A lone phenylalanine stands out among the leucines, isoleucines and charged residues of this largely helical site on a DUF4164 domain-containing protein from Alphaproteobacteria. The binder is a 65-residue miniprotein with two helices.

Target: MAMTMNGTSLGELRNGAAPTEGTHDKLEQIRDLLYGEFKRDHDARLKAIEARLKDLEGDLHRKLDVIQARVEALASEGAAERRSSFDELSRSIFELGDRIRRISHD

Starting design: MLRVLRRVLRVLQRILAAFQRKLARLRSSPPPTRRRRRRIRQVRAVIRQIRRIIPRVRRMIRQLA

This is the structural model for those sequences.
């Protein structure tokens, strides 16, 4: 991409530019630099947050798998009432893990 | 059984605190983009889901104690 095209628009400002024609080009260049740096910093912060969420998702997924296995094992021991309660808890934990996993993929 | 449920509770509390910190960081950033607003909604949904599960685990602990 040629960067010189922005500089060649000085002729367009000649009629409306007093005190100087080059001042608008310099201010626009400064604004573009500031916006670029702001966007780059913003994107870097978002990427850092996403990476931390991905790490958290991995740790939680492993822990939720262990918990789900333990809950399922206990359900096989219990009375029907206890089994139903643990099955619902296991289902809730599985759904939580899925939601966390989808956030890390977005 | 009581030991397993107490561990589940501790893990859920840690997850809740982690996502609450992530939410605070997302909300403290400069002007919100569409992507960041979506992330905030997603994180809030996780927090809300955990907050529904924790009282249930506590109730199960009380019933066994």

All structures and binding changes here are computed, with no measurement to confirm them. Each mutant is built on and compared with the reference, the best design so far. Residues belong to the binder unless assigned to the target.

Problem 1. The starting design has no reliable docked position. What do F19Y in helix 1 and R35Q, R56E and M60L in helix 2 do?

Solution. Predicted binding is essentially unchanged, and the reference stays. Neither design docks convincingly, leaving no contacts to interpret.

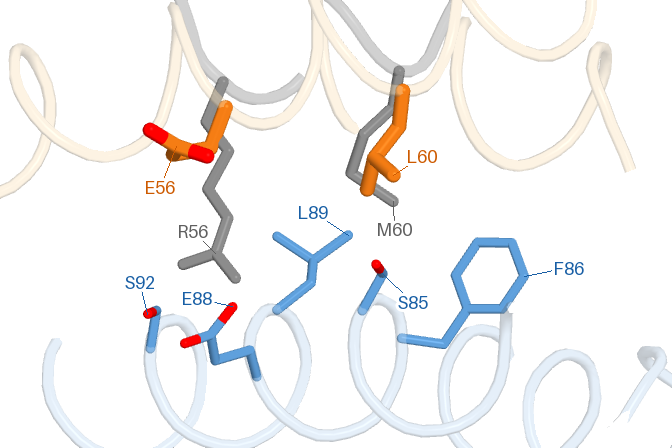
M60L and R56E near target Ser85, Phe86, Glu88 and Leu89, with old side chains gray, new ones orange and target residues blue. Here and below, any dashes link polar atoms that lie close in one sampled model; a bond that most other predictions lack is treated as absent in the text.

Problem 2. How does helix 1 respond to V4F, K22E and R25E?

Solution. This mutant is expected to be a stronger binder and becomes the reference. A defined interface appears: Phe4 lies against target Ile67, Arg70, Val71 and Leu74, while Glu22 and Glu25 form salt bridges with target Arg52. Replacing positive charges near an arginine plausibly helps, as may the larger hydrophobic ring, but their shares cannot be separated.

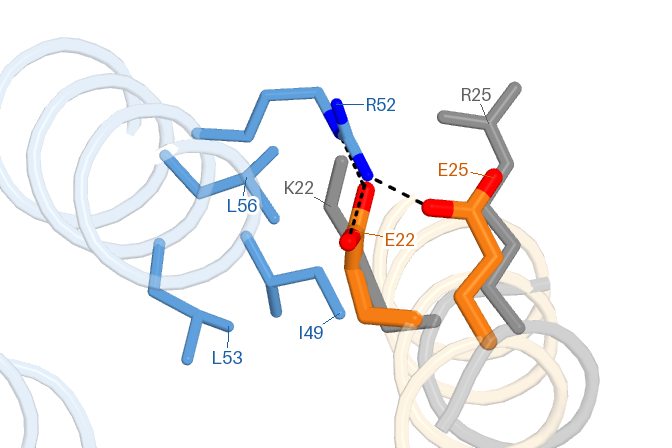
K22E and R25E with target Ile49, Arg52, Leu53 and Leu56.

Problem 3. What follows from V8T and F19M, both in helix 1?

Solution. The predicted effect is negative, so neither is kept. Val8 contacts target Ile67 in the reference, and Phe19 meets target Leu53, Leu56 and Ile100. The mutant's placement is uncertain; a polar threonine and a flexible methionine may suit these hydrophobic surfaces less well.

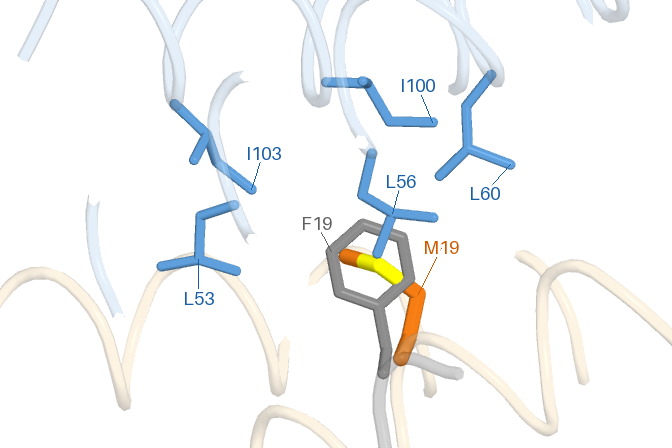
F19M with target Leu53, Leu56, Leu60, Ile100 and Ile103.

Problem 4. What happens with R7K and E25V in helix 1, S29A in the loop and Q49R in helix 2?

Solution. They are predicted to diminish binding sharply and are discarded. No dependable pose remains. Valine cannot make Glu25's salt bridge, and Gln49, which hydrogen-bonds to target Arg99, becomes a potentially repelling arginine. Arg7 and Ser29 have little contact to lose.

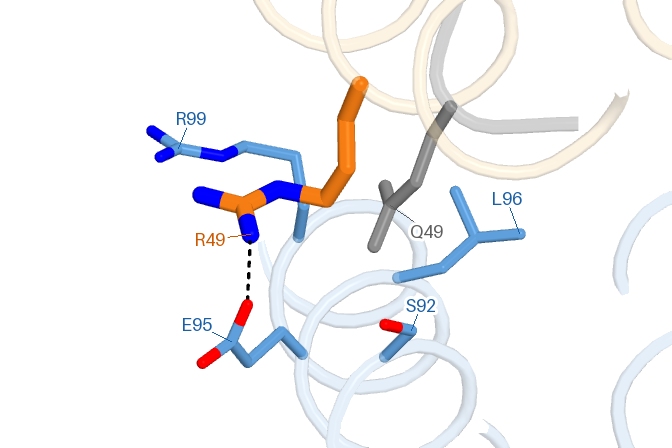
Q49R with target Ser92, Glu95, Leu96 and Arg99.

Problem 5. How does F19M fare alongside Q49W?

Solution. A much weaker binder is expected, and the reference stands. Docking is again uncertain. The Phe19 ring is gone, and tryptophan may be too bulky for Gln49's place beside target Leu96 and Arg99.

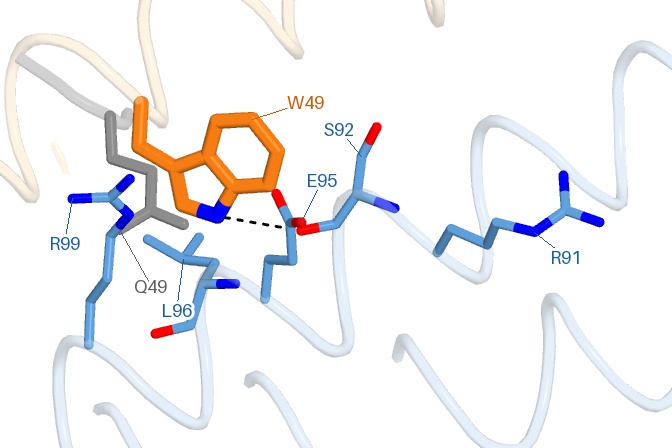
Q49W with target Ser92, Glu95, Leu96 and Arg99.

Problem 6. What about Q49S with L64M, at the end of helix 2?

Solution. The pair is predicted to boost binding and is carried forward. Ser49 retains the hydrogen bond to target Arg99 but leaves target Leu96. Met64 loses leucine's faint contact with target Arg82, and binder Arg52 now nears the like-charged target Arg99. These contacts do not explain the gain.

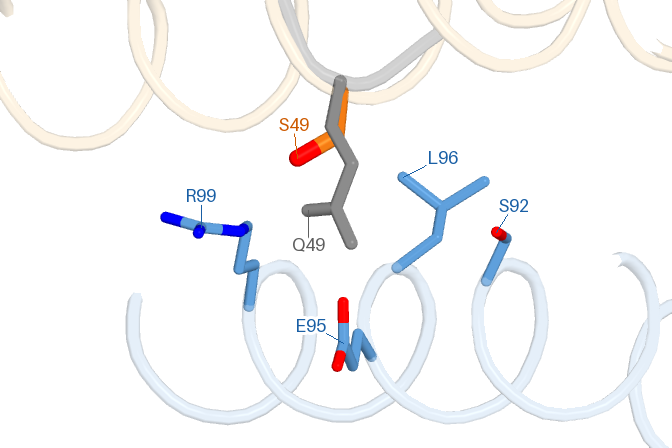
Q49S with target Ser92, Glu95, Leu96 and Arg99.

Problem 7. What results from L12E, F19N and E22A in helix 1?

Solution. The predicted effect is strongly negative, and all are dropped. The binder has no settled position. Polar groups replace Phe19 and Leu12, which grazes target Leu96, while alanine removes Glu22's salt bridge with target Arg52. Any of these could contribute.

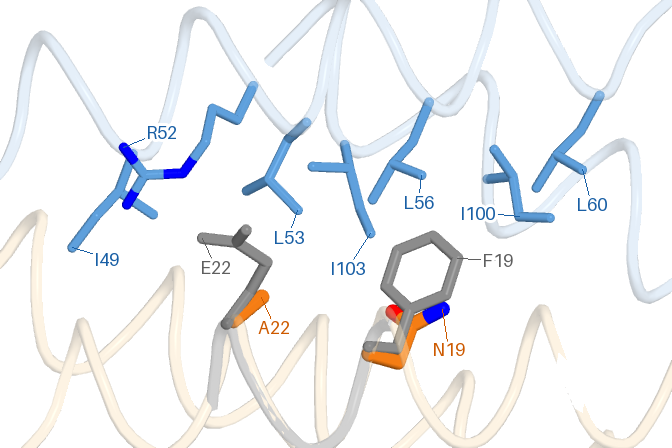
F19N and E22A, overlaid on the reference pose, with target Arg52, Leu53, Leu56 and Ile100.

Problem 8. What does R35Y alone do, early in helix 2?

Solution. It is predicted to diminish binding greatly and is not kept. Arg35 rests on target Leu46 and pairs with target Glu50. Neutral tyrosine cannot form that salt bridge, a likely reason why the mutant no longer docks reliably.

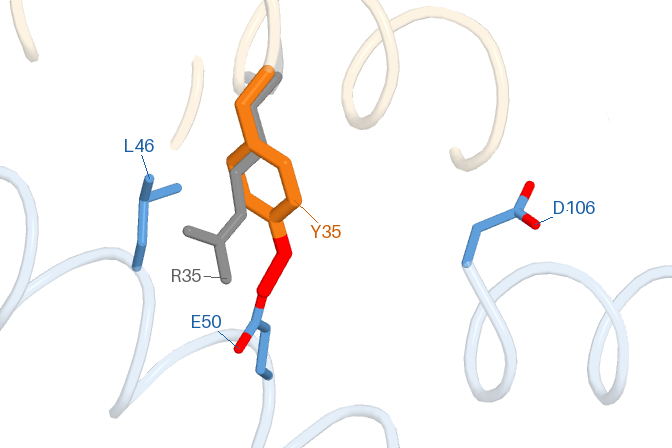
R35Y with target Leu46, Glu50 and Asp106.

Problem 9. How do I15W and A18Y in helix 1 combine with M60N in helix 2?

Solution. This mutant is expected to be a far weaker binder, so the reference holds. Its pose is unresolved. Ile15 and Ala18 sit against target Leu60 and Leu56, respectively, where large rings may not fit. Asparagine is also a poor chemical substitute for Met60, which covers target Ser85, Phe86 and Leu89.

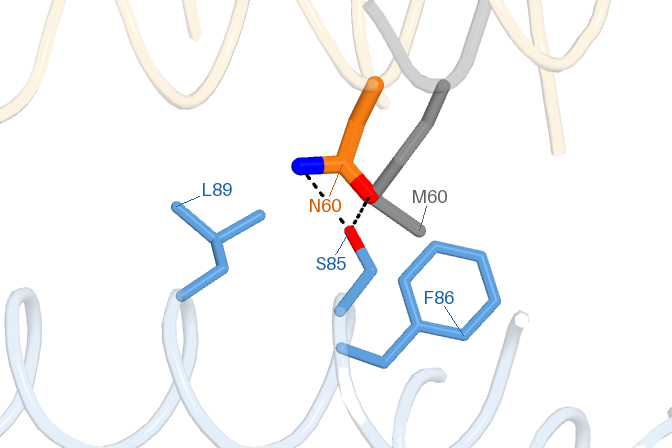
M60N with target Ser85, Phe86 and Leu89.

Problem 10. What comes of V57I in helix 2?

Solution. The predicted effect is positive, giving a new reference. Valine only brushes target Leu89, whereas isoleucine, one carbon larger, settles against it. Better hydrophobic contact probably accounts for the gain, even though Glu25 loses its salt bridge with target Arg52.

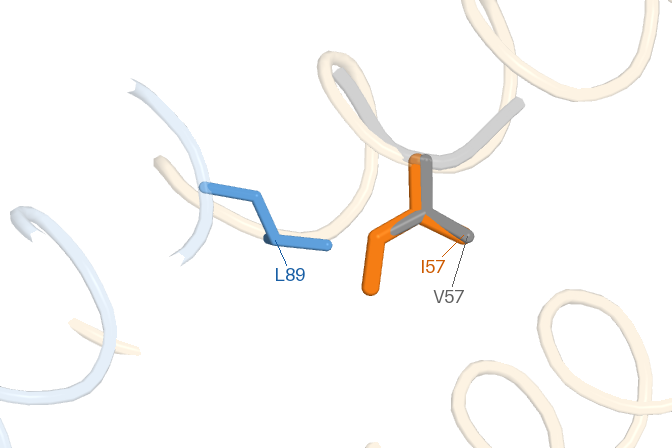
V57I with target Leu89.

Problem 11. What do L26F in helix 1 and R35D, R38Y and Q42E in helix 2 do?

Solution. They are predicted to diminish binding severely and are set aside. No trustworthy pose survives. Asp35 could repel target Glu50, and Glu42 could repel target Asp106, glutamine's hydrogen-bond partner. Rings replacing Leu26, beside target Ile49, and the peripheral Arg38 may also matter.

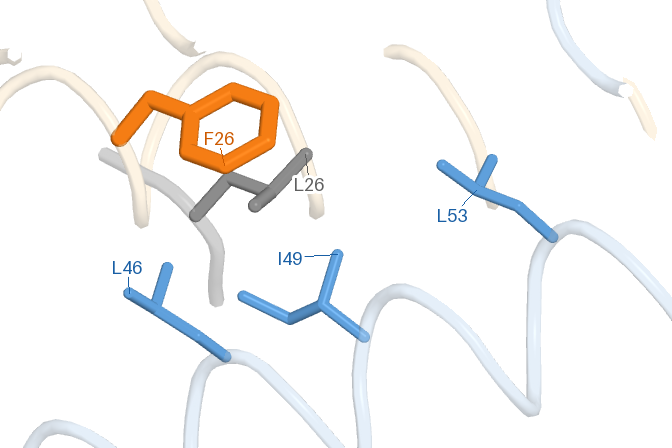
L26F with target Leu46, Ile49 and Leu53.

Problem 12. What is the effect of P32I in the loop with R39K and A45G in helix 2?

Solution. A much weaker binder is expected, and the reference remains. Lys39 trades arginine's salt bridge with target Glu50 for a hydrogen bond to the backbone of target Ile103. Gly45 offers target Arg99 less contact than alanine, and Ser49 loses its hydrogen bond there. Position 32 makes no lasting contact either way, though losing proline could loosen the loop.

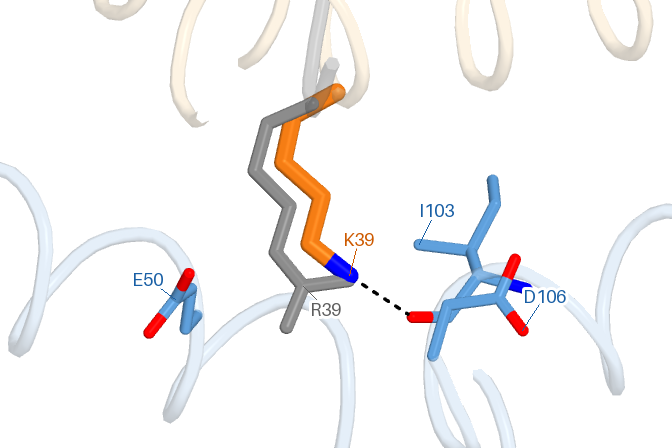
R39K with target Glu50, Ile103 and Asp106.

Problem 13. How does R39K fare with R38K, I50A and R56M, all in helix 2?

Solution. This set is predicted to boost binding and becomes the reference. Met56 lies along target Glu88, Leu89 and Ser92, which arginine scarcely reaches, and Phe19 gains contact with target Ile100 and Ile103. That may outweigh Ala50's reduced contact with target Leu96 and the loss of Ser49's hydrogen bond. Lys38 stays peripheral, and Lys39 makes the same trade as before, so R39K is not always costly.

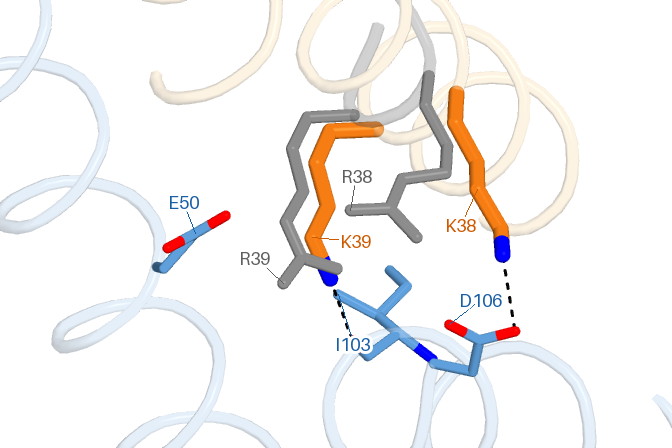
R39K and R38K with target Glu50, Ile103 and Asp106.

Problem 14. What follows from I15R in helix 1 and A45P in helix 2?

Solution. The predicted effect is negative, and both are dropped. Arg15 keeps isoleucine's contact with target Leu60 and pairs with target Asp59, but approaches the positive target Lys63. Phe19 loses target Leu60 and Ile100. Pro45 still meets target Arg99 but may distort its own helix. A new salt bridge need not bring a net gain.

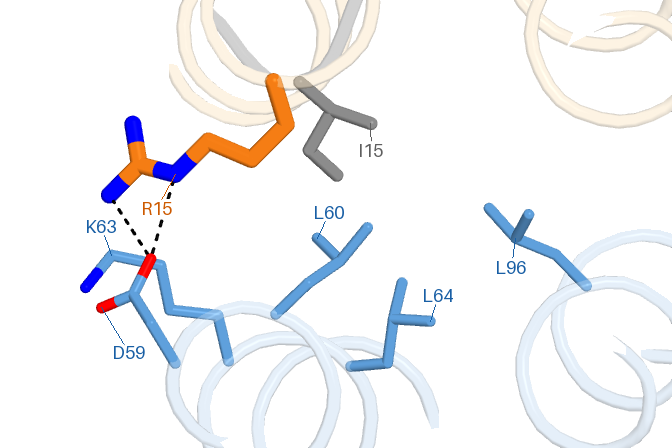
I15R with target Asp59, Leu60, Lys63 and Leu64.

Problem 15. What happens with A45G, I53T and I57F in helix 2?

Solution. The mutant is expected to be a stronger binder and takes over as the reference. Thr53 gives up isoleucine's contacts with target Ile93 and Leu96 but hydrogen-bonds to target Ser92. Phe57 now spans target Leu89 and Ile93, and Ile15 reaches target Leu64 and Leu96, so other residues appear to cover the vacated surface. Gly45 again only grazes target Arg99. With both A45G and R39K tolerated, suspicion in Problem 12 falls on P32I, without proof.

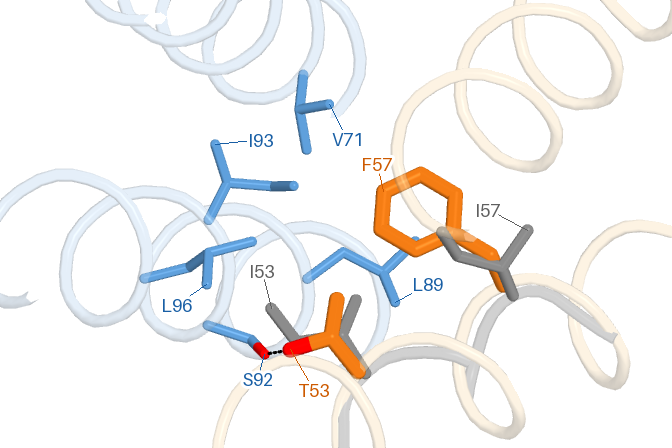
I53T and I57F with target Leu89, Ser92, Ile93 and Leu96.

Problem 16. What do L12I in helix 1 and K38Q and S49N in helix 2 change?

Solution. The predicted effect is neutral, so the reference is retained. Ile12 firms up contact with target Ile93, Asn49 adds a hydrogen bond to target Glu95, and Gln38 remains marginal. Val46 loses target Ile103, perhaps offsetting the additions.

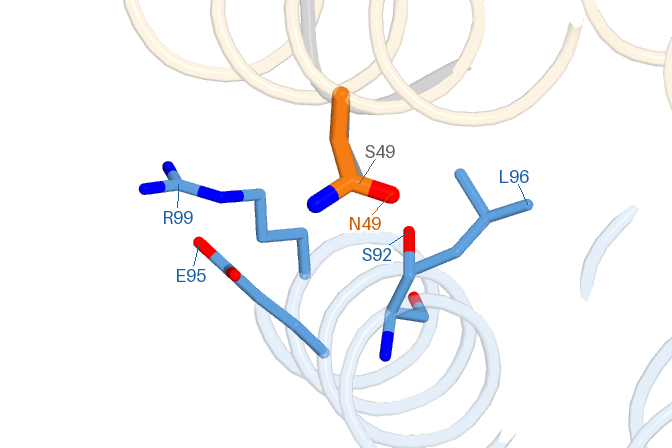
S49N with target Ser92, Glu95, Leu96 and Arg99.

The best design is the mutant of Problem 15, which has a confidently modelled interface and is expected to be a far stronger binder than the start.

Final design: MLRFLRRVLRVLQRILAAFQRELAELRSSPPPTRRRRKKIRQVRGVIRSARRTIPMFRRMIRQMA

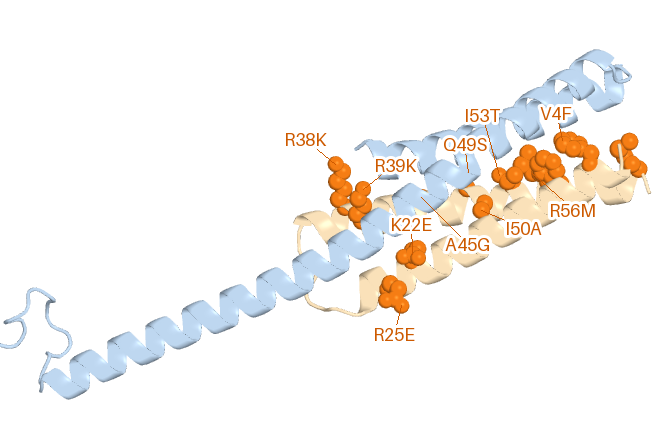
The final complex, with the target pale blue, the binder pale orange and side chains that differ from the start as orange spheres.

The predictions favor hydrophobic side chains along both helices: Phe4 against target Ile67, Val71 and Leu74; Ile15 against target Leu60, Leu64 and Leu96; Phe19 against target Leu53, Leu56, Ile100 and Ile103; and Met56, Phe57 and Met60 around target Leu89. They also favor matched polar partners: Glu22 for target Arg52, Arg35 for target Glu50, Thr53 for target Ser92, and a small polar residue at 49. The clearest evidence, from single mutations, supports keeping Arg35 and using a larger hydrophobe than valine at 57. Combined mutations argue more tentatively against replacing Phe19, putting large rings at 15, 18 or 49, making 60 polar, introducing proline at 45, or placing like charges face to face.